# Substitutions in a minibinder against a PD-(D/E)XK nuclease domain protein

The target is a PD-(D/E)XK nuclease domain-containing protein from *Oceanivirga salmonicida*.

Target sequence: KQVYAKDIKTYERAYRTLIATLFNLSGYYIAKVEQKAGIGEADIILLPAYMTRQAKLIELKCVDTPKDIENKHKEAKEQIEAKKYKDYFTDEQLEGLQIYTMICCNYEVSIREVK

Starting binder sequence: GIEEFLEYLDVAKREIKELFSARLDAAVQKHKDDKAAREKPEKRYKELFAETDKLFEELKKNAGKKSEEERDLSIIELLAKVVAKYLDLKFEDN

Predicted complex (target, then binder):
Amino acid sequence: KQVYAKDIKTYERAYRTLIATLFNLSGYYIAKVEQKAGIGEADIILLPAYMTRQAKLIELKCVDTPKDIENKHKEAKEQIEAKKYKDYFTDEQLEGLQIYTMICCNYEVSIREVK
Amino acid sequence: GIEEFLEYLDVAKREIKELFSARLDAAVQKHKDDKAAREKPEKRYKELFAETDKLFEELKKNAGKKSEEERDLSIIELLAKVVAKYLDLKFEDN
Repeated sequence: KQVYAKDIKTYERAYRTLIATLFNLSGYYIAKVEQKAGIGEADIILLPAYMTRQAKLIELKCVDTPKDIENKHKEAKEQIEAKKYKDYFTDEQLEGLQIYTMICCNYEVSIREVK
Repeated sequence: GIEEFLEYLDVAKREIKELFSARLDAAVQKHKDDKAAREKPEKRYKELFAETDKLFEELKKNAGKKSEEERDLSIIELLAKVVAKYLDLKFEDN
């Protein structure tokens, strides 16, 4: 029997794990979840298996109210900066690093690239 | 390039559908003696398969119109949508 907690943090963990697993199974990325980075833990780091692809950093939040999506994108971006997650990467990886914030609400997803 | 992207989509779609098939088989087996009870998950998962196929086909059709960065974002969006719908089905059954 699977034990479910219906709180939003349990949903976040399931999203994070499945997305990382699917990327890792493709063979084109090595996926890291809850990876120590800077002064915290980054949600998802994707390291390319081939030189033609770029590393990716994804910060994921779940909300239950659509009105909160914009604030959560802002919070996720601020968390990436405050926790210094970019410190995980080498200078070469940073040059092409793609950073996304992903906000999941009511089984829909909003994704933004952070510049 | 685009050839690598298309190969990735084929692999990702196959892995996702294997996950869905395993969950559907489990739901069908759980209700093997109750036809009415297994019709709901059969319908829900068939709809998920069809939507997943549609999302992958549209991305493949439009791949040549996208930059490499746009293609990367597109696959992230597709996987997030598919995972969201799968999780909705998985948690609803409990």

All structures and binding outcomes here are computed predictions, not measurements.

## Trial 1: I16D and K85H

Q: Binder I16, in helix 1, rests against target L22, while K85, in helix 3, has no lasting target contact. Does I16D with K85H improve binding, or is the pair a liability?

A: It is a predicted liability, so the starting design stays. No reliable bound arrangement emerges. A charge beside a hydrophobic leucine may be costly, but neither substitution is tested alone.

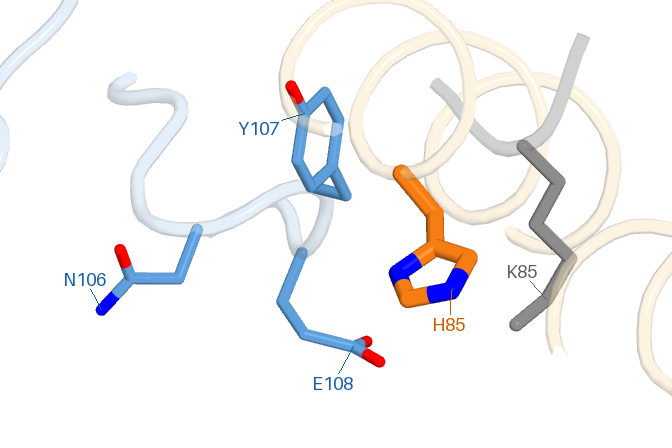
K85H overlaid on the earlier pose near target N106, Y107 and E108, with the old side chain gray, the new one orange and target residues blue. These views use one predicted model apiece and draw its polar contacts as dashes; a bond that most other predictions lack is treated as absent in the text.

## Trial 2: F5M

Q: Binder F5, in helix 1, only grazes target R53. Is complex formation favoured or disfavoured by F5M?

A: Neither; predicted binding is about the same, and F5 stays. Methionine finds no steady partner, and binder E7 loses its hydrogen bond to target Y28. Position 5 seems peripheral.

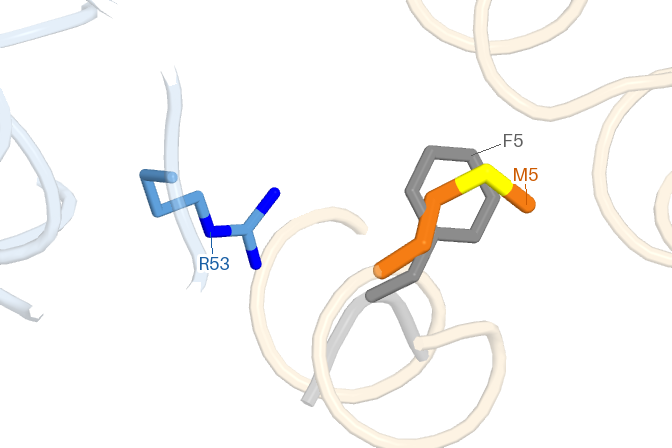
F5M beside target R53.

## Trial 3: F91D

Q: Binder F91, late in helix 3, lies against target Y11 and A14. What happens to binding in the F91D variant?

A: It is predicted to stay put, and F91 remains. Aspartate gives up A14 but hydrogen-bonds to target Y11 and Y107, which may offset the lost ring in this design.

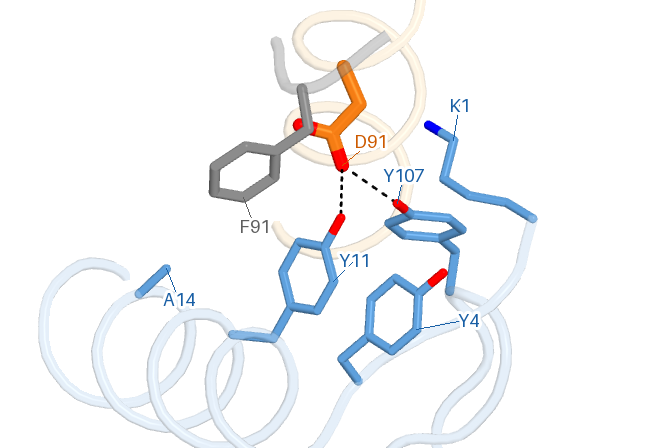
F91D with target Y11, A14 and Y107.

## Trial 4: E68D

Q: Binder E68, in helix 3, brushes target T52. Suppose E68D were introduced. What would happen to binding?

A: Little change is predicted, so it is not adopted. The shorter acid forms a salt bridge with target R53, perhaps worth little because water competes for both charges.

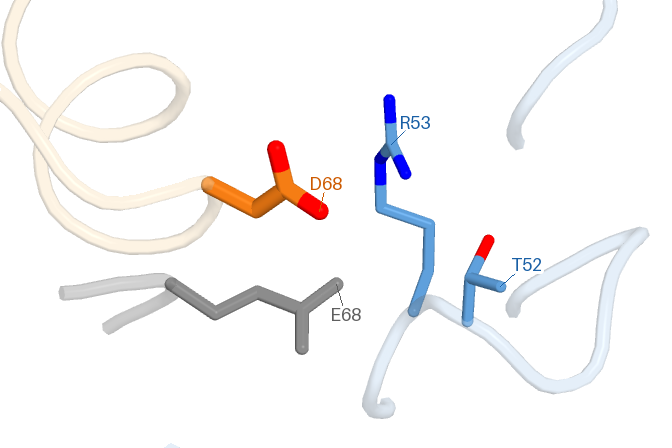
E68D near target T52 and R53.

## Trial 5: D72K and L79F

Q: In binder helix 3, D72 forms salt bridges with target R53 and K56, and L79 touches target F23. True or false: D72K with L79F makes a weaker binder.

A: True, as predicted, and the pair is dropped. The variant has no trustworthy placement on the target. Lysine facing two positive residues suggests repulsion, though this trial cannot separate the substitutions.

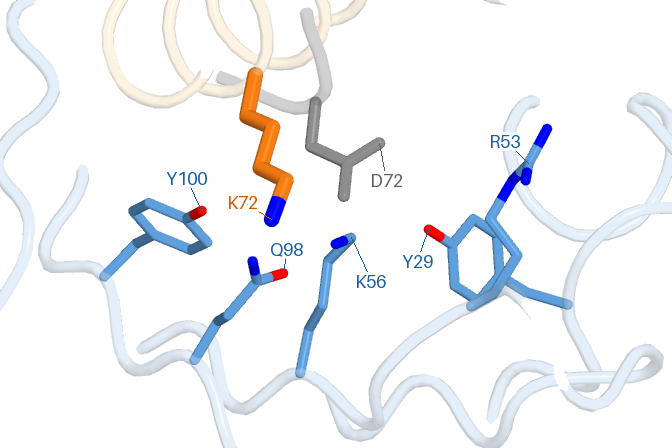
D72K among target Y29, R53, K56, Q98 and Y100.

## Trial 6: L73F

Q: Binder L73, in helix 3, sits against target Y100 and I111. Does L73F improve complementarity at the interface?

A: Yes, predicted binding improves, making this the best design so far. Phenylalanine keeps both partners, and binder E4 gains a salt bridge with target R53. The broader ring probably covers these strand residues more fully.

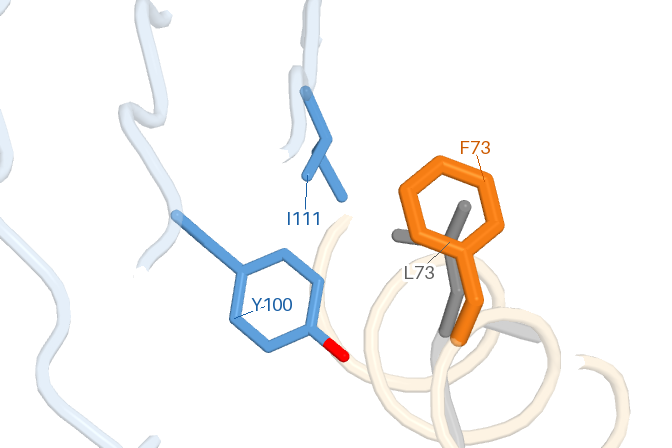
L73F with target Y100 and I111.

## Trial 7: Y8E and L79F

Q: Binder Y8, in helix 1, contacts target F23, S26 and Y28, and binder L79 also meets F23. Does Y8E with L79F improve binding, or is the pair a liability?

A: It greatly improves predicted binding, and both are carried forward. E8 keeps target Y28 and forms a salt bridge with R53, while F79 spans target L22 and F23. Binder A12, L19 and V82 gain contacts along the same target helix.

Removing one ring near target F23 may make room for another, although the credit belongs to the pair. L79F is evidently tolerable here, which casts suspicion on D72K in trial 5.

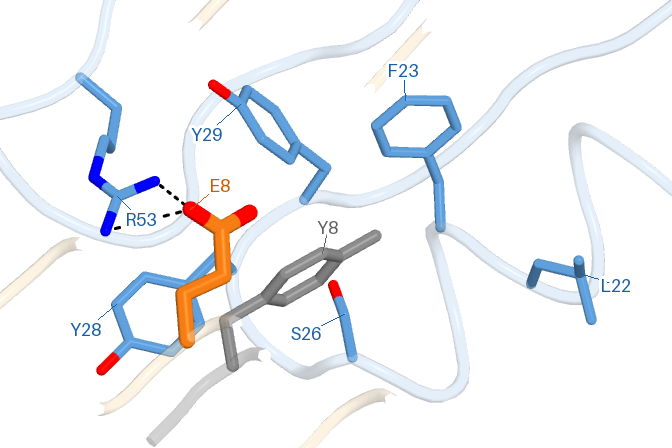
Y8E with target F23, S26, Y28 and R53.

## Trial 8: S74G

Q: Binder S74, in helix 3, makes no consistent target contact. Is complex formation favoured or disfavoured by S74G?

A: Disfavoured in the prediction, so serine stays. Glycine has no partner either, and contacts elsewhere shift both ways without explaining the result. Its flexibility may destabilize the helix.

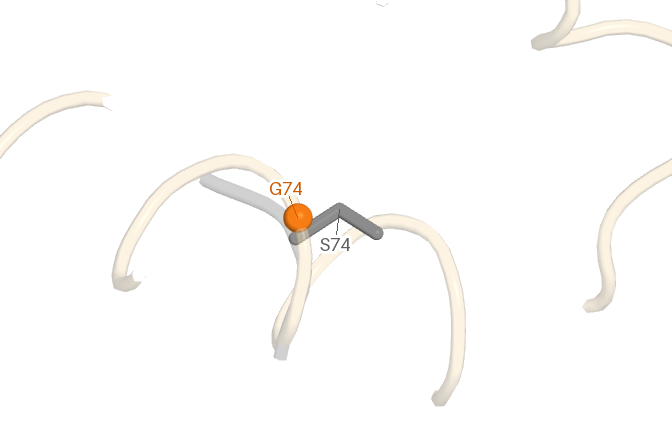
S74G, with no target residue near enough to draw.

## Trial 9: I76Y

Q: Binder I76, in helix 3, nestles among target F23, K56, I58 and Y100. What happens to binding in the I76Y variant?

A: It is predicted to fall sharply, and I76 stays. No dependable complex is modelled. Tyrosine is probably too large for this enclosed site, and its hydroxyl may be hard to bury.

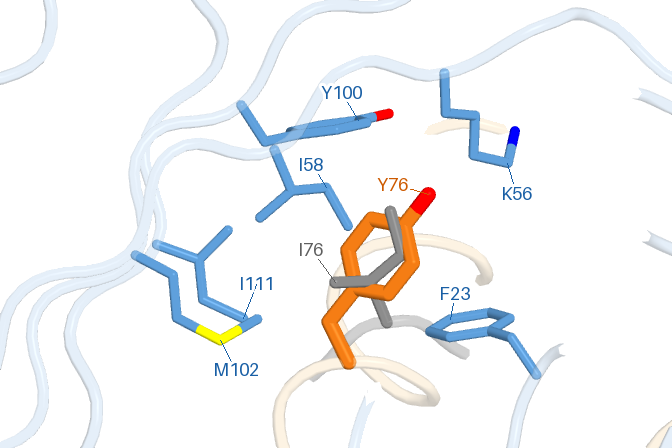
I76Y among target F23, K56, I58 and Y100.

## Trial 10: E69M and A80L

Q: In binder helix 3, E69 lies near the like-charged target E113 and forms a salt bridge with K115, while A80 touches target M102 and V109. Suppose E69M and A80L were introduced. What would happen?

A: Binding is expected to weaken greatly, so neither is kept. With no convincing bound structure, the cause is uncertain. Leucine may overcrowd a space suited to alanine, and methionine cannot keep the salt bridge.

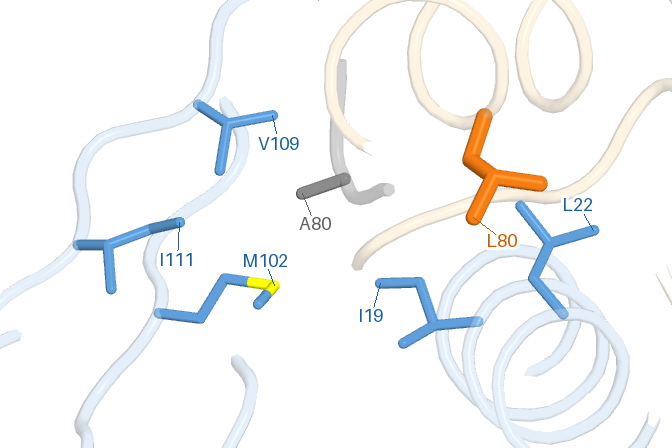
A80L overlaid on the earlier pose, near target I19, M102 and V109.

## Trial 11: F73W and E92W

Q: Binder F73 contacts target Y100, I111 and R112, while binder E92, in a loop, has no regular partner. True or false: F73W with E92W makes a weaker binder.

A: True, predicted binding is far weaker, and both are discarded. W73 additionally reaches target E113, but binder A12, L19 and V82 lose their target contacts. The larger ring might tilt the binder away, though E92W could also contribute.

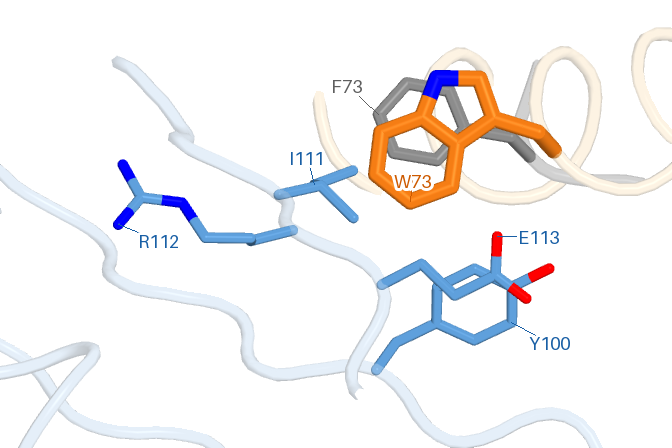
F73W with target Y100, I111, R112 and E113.

## Trial 12: L19S

Q: Binder L19, in helix 1, leans on target L25. Does L19S improve complementarity at the interface?

A: No, predicted binding worsens greatly, and leucine stays. Serine loses that contact, and binder V82 separates from target L22. A small polar residue probably removes hydrophobic packing that may also brace the binder's own helices.

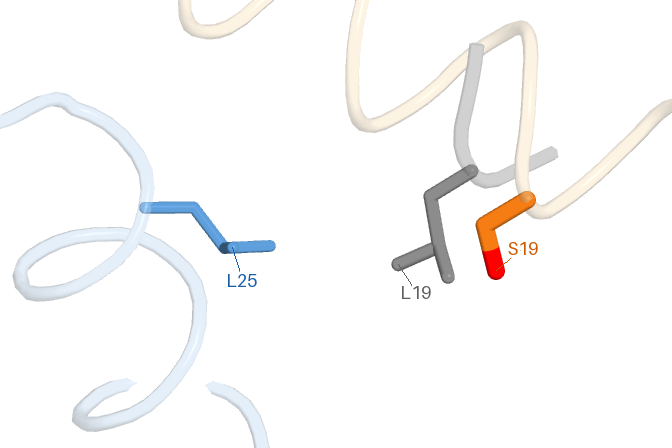
L19S beside target L25.

## Trial 13: D88K

Q: Binder D88, in helix 3, forms a salt bridge with target K1 and touches Y107. Does D88K improve binding, or is it a liability?

A: Neither; it is predicted to be neutral and is not kept. Lysine loses the salt bridge but still lies against target Y107, suggesting that this charge pair matters little.

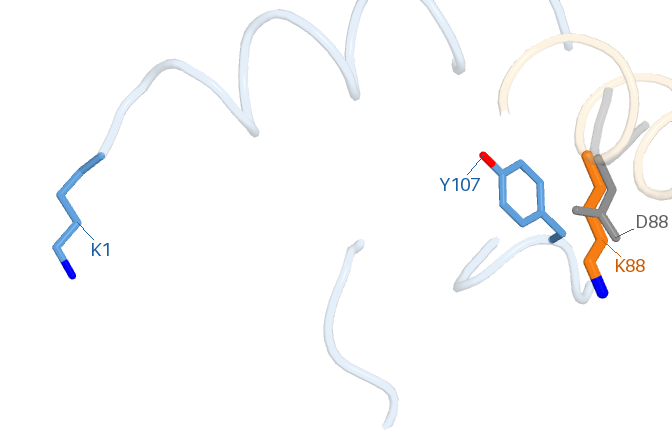
D88K with target K1 and Y107.

## Trial 14: F79V

Q: Binder F79, in helix 3, covers target L22 and F23. Is complex formation favoured or disfavoured by F79V?

A: It is predicted to be disfavoured, so F79 remains. Valine reaches only F23, and the contacts that binder A12, L19 and V82 gained in trial 7 disappear. The ring's reach seems to help seat the binder along this target helix.

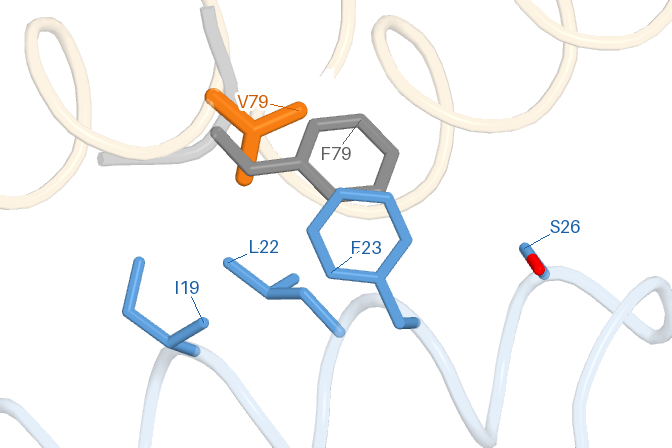
F79V near target I19, L22, F23 and S26.

## Trial 15: E7D and I16W

Q: In binder helix 1, E7 just skims target Y28, and I16 meets target L22. What happens to binding with E7D and I16W together?

A: It is predicted to go up, and both join the best design so far. D7 hydrogen-bonds to Y28 and W16 keeps L22, although binder L19 parts from target L25. The polar contact, the larger hydrophobic surface or both may be responsible.

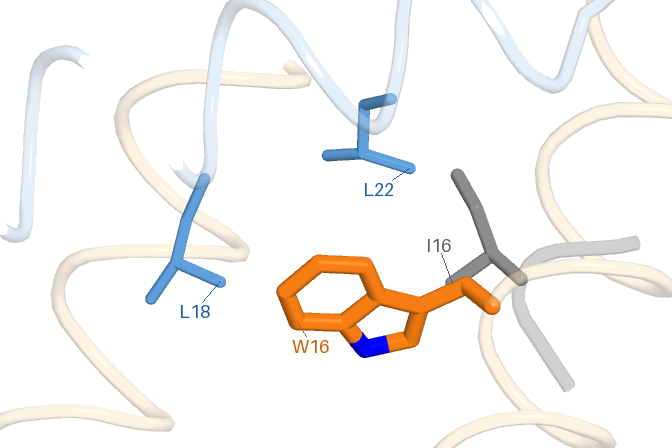
I16W with target L18 and L22.

## Trial 16: L87V

Q: Binder L87, in helix 3, touches target A14, Y15 and Y107. Suppose L87V were introduced. What would happen to binding?

A: It is expected to improve, and valine is carried forward. V87 keeps those partners and adds target Y11 and L18. Binder D88 gains hydrogen bonds to target Y11 and Y107, and binder W16 reaches L18. The shorter side chain probably lets this end of the helix settle closer.

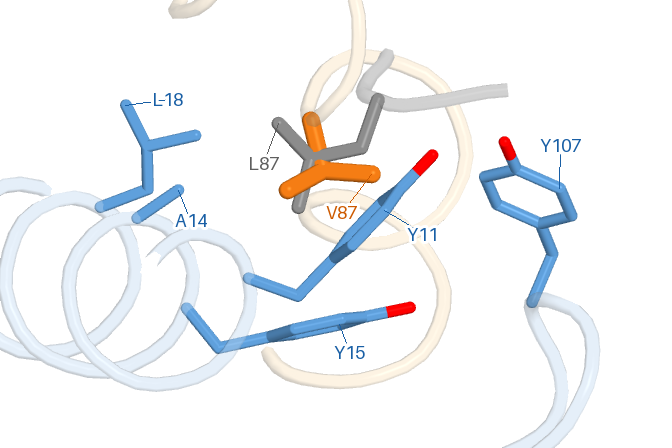
L87V among target Y11, A14, Y15, L18 and Y107.

## Trial 17: W16T

Q: Binder W16 now lies across target L18 and L22. True or false: W16T makes a weaker binder.

A: True, by a large predicted margin, so W16 stays. Threonine scarcely reaches L22, and binder A12, V82 and V87 also lose contacts. Together with the aspartate and tryptophan trials, this suggests that the target's leucines favour a large hydrophobic partner.

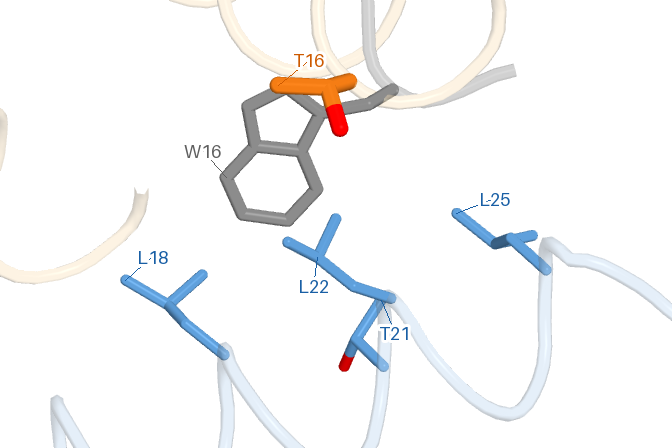
W16T near target L18, T21, L22 and L25.

## Trial 18: F91D

Q: In the best design so far, binder F91 rests on target T10, Y11 and A14. Does F91D improve complementarity in this setting?

A: No, predicted binding is far worse, and F91 is retained. Aspartate again hydrogen-bonds to target Y11 and Y107, but loses T10 and A14. Binder V87 also loses target L18, and binder K90 loses A14.

The same substitution is neutral in trial 3, so the intervening changes seem to have made the interface more dependent on this ring.

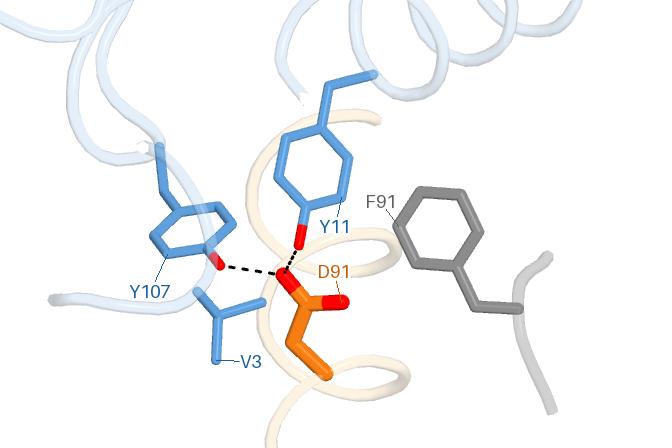
F91D with the old binder overlaid on the new pose, near target V3, Y11 and Y107.

## Trial 19: A84M

Q: Binder A84, in helix 3, sits against target Y15 and Y107. Does A84M improve binding, or is it a liability?

A: It is a predicted liability, so alanine stays. Methionine adds target C104 and E108, but binder I76 loses target K56 and binder V87 loses target L18. The extra bulk may prop the helix away from the surface.

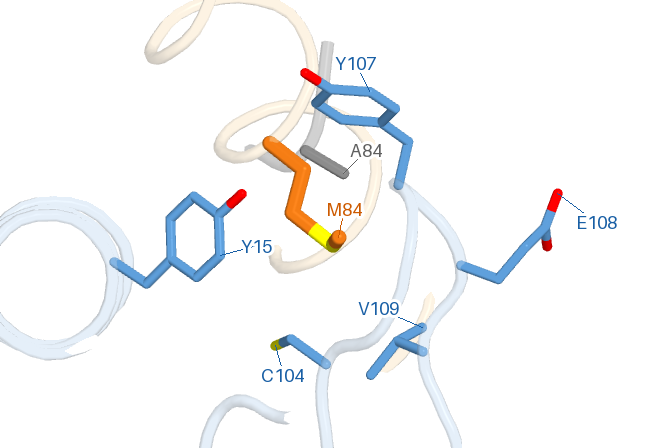
A84M with target Y15, C104, Y107 and E108.

## What this target wants from a binder

The best design overall comes from trial 16 and carries E7D, Y8E, I16W, L73F, L79F and L87V. It is predicted to bind far better than the start, with a confidently modelled interface.

Final binder sequence: GIEEFLDELDVAKREWKELFSARLDAAVQKHKDDKAAREKPEKRYKELFAETDKLFEELKKNAGKKSEEERDFSIIELFAKVVAKYVDLKFEDN

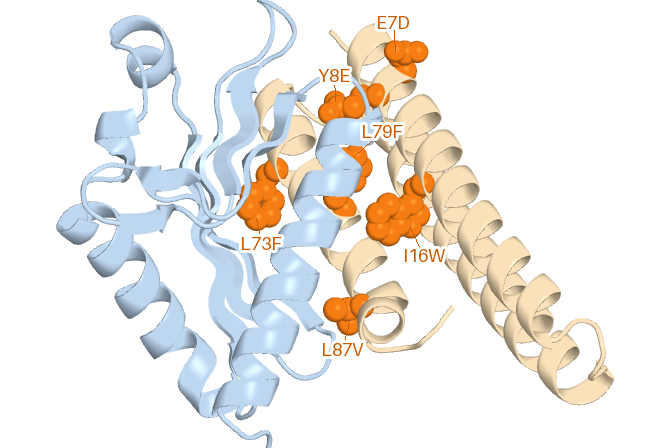
The final complex, with the target pale blue, the binder pale orange and side chains that differ from the start as orange spheres.

The predictions favour a hydrophobic face on binder helix 3 with closely matched side-chain sizes. Phenylalanine suits position 73 against target Y100 and I111, position 79 against target L22 and F23, and position 91 against target T10, Y11 and A14. Between these rings, more compact residues fare best: isoleucine at 76, alanine at 84 and probably 80, and valine at 87.

On binder helix 1, they favour a large hydrophobic residue at 16, over target L18 and L22, and leucine over serine at 19. Acids at 7 and 8 suit target Y28 and R53, though each is tested only in a pair.

The predictions argue against extra bulk at binder positions 76 and 84, small or polar replacements at 16, 19, 79 and 91, and glycine at 74. Paired trials also caution against lysine at 72, tryptophan at 73 and leucine at 80. A side chain that gains contacts can still cost the interface elsewhere, and a substitution tolerated in one design can be costly in a later one.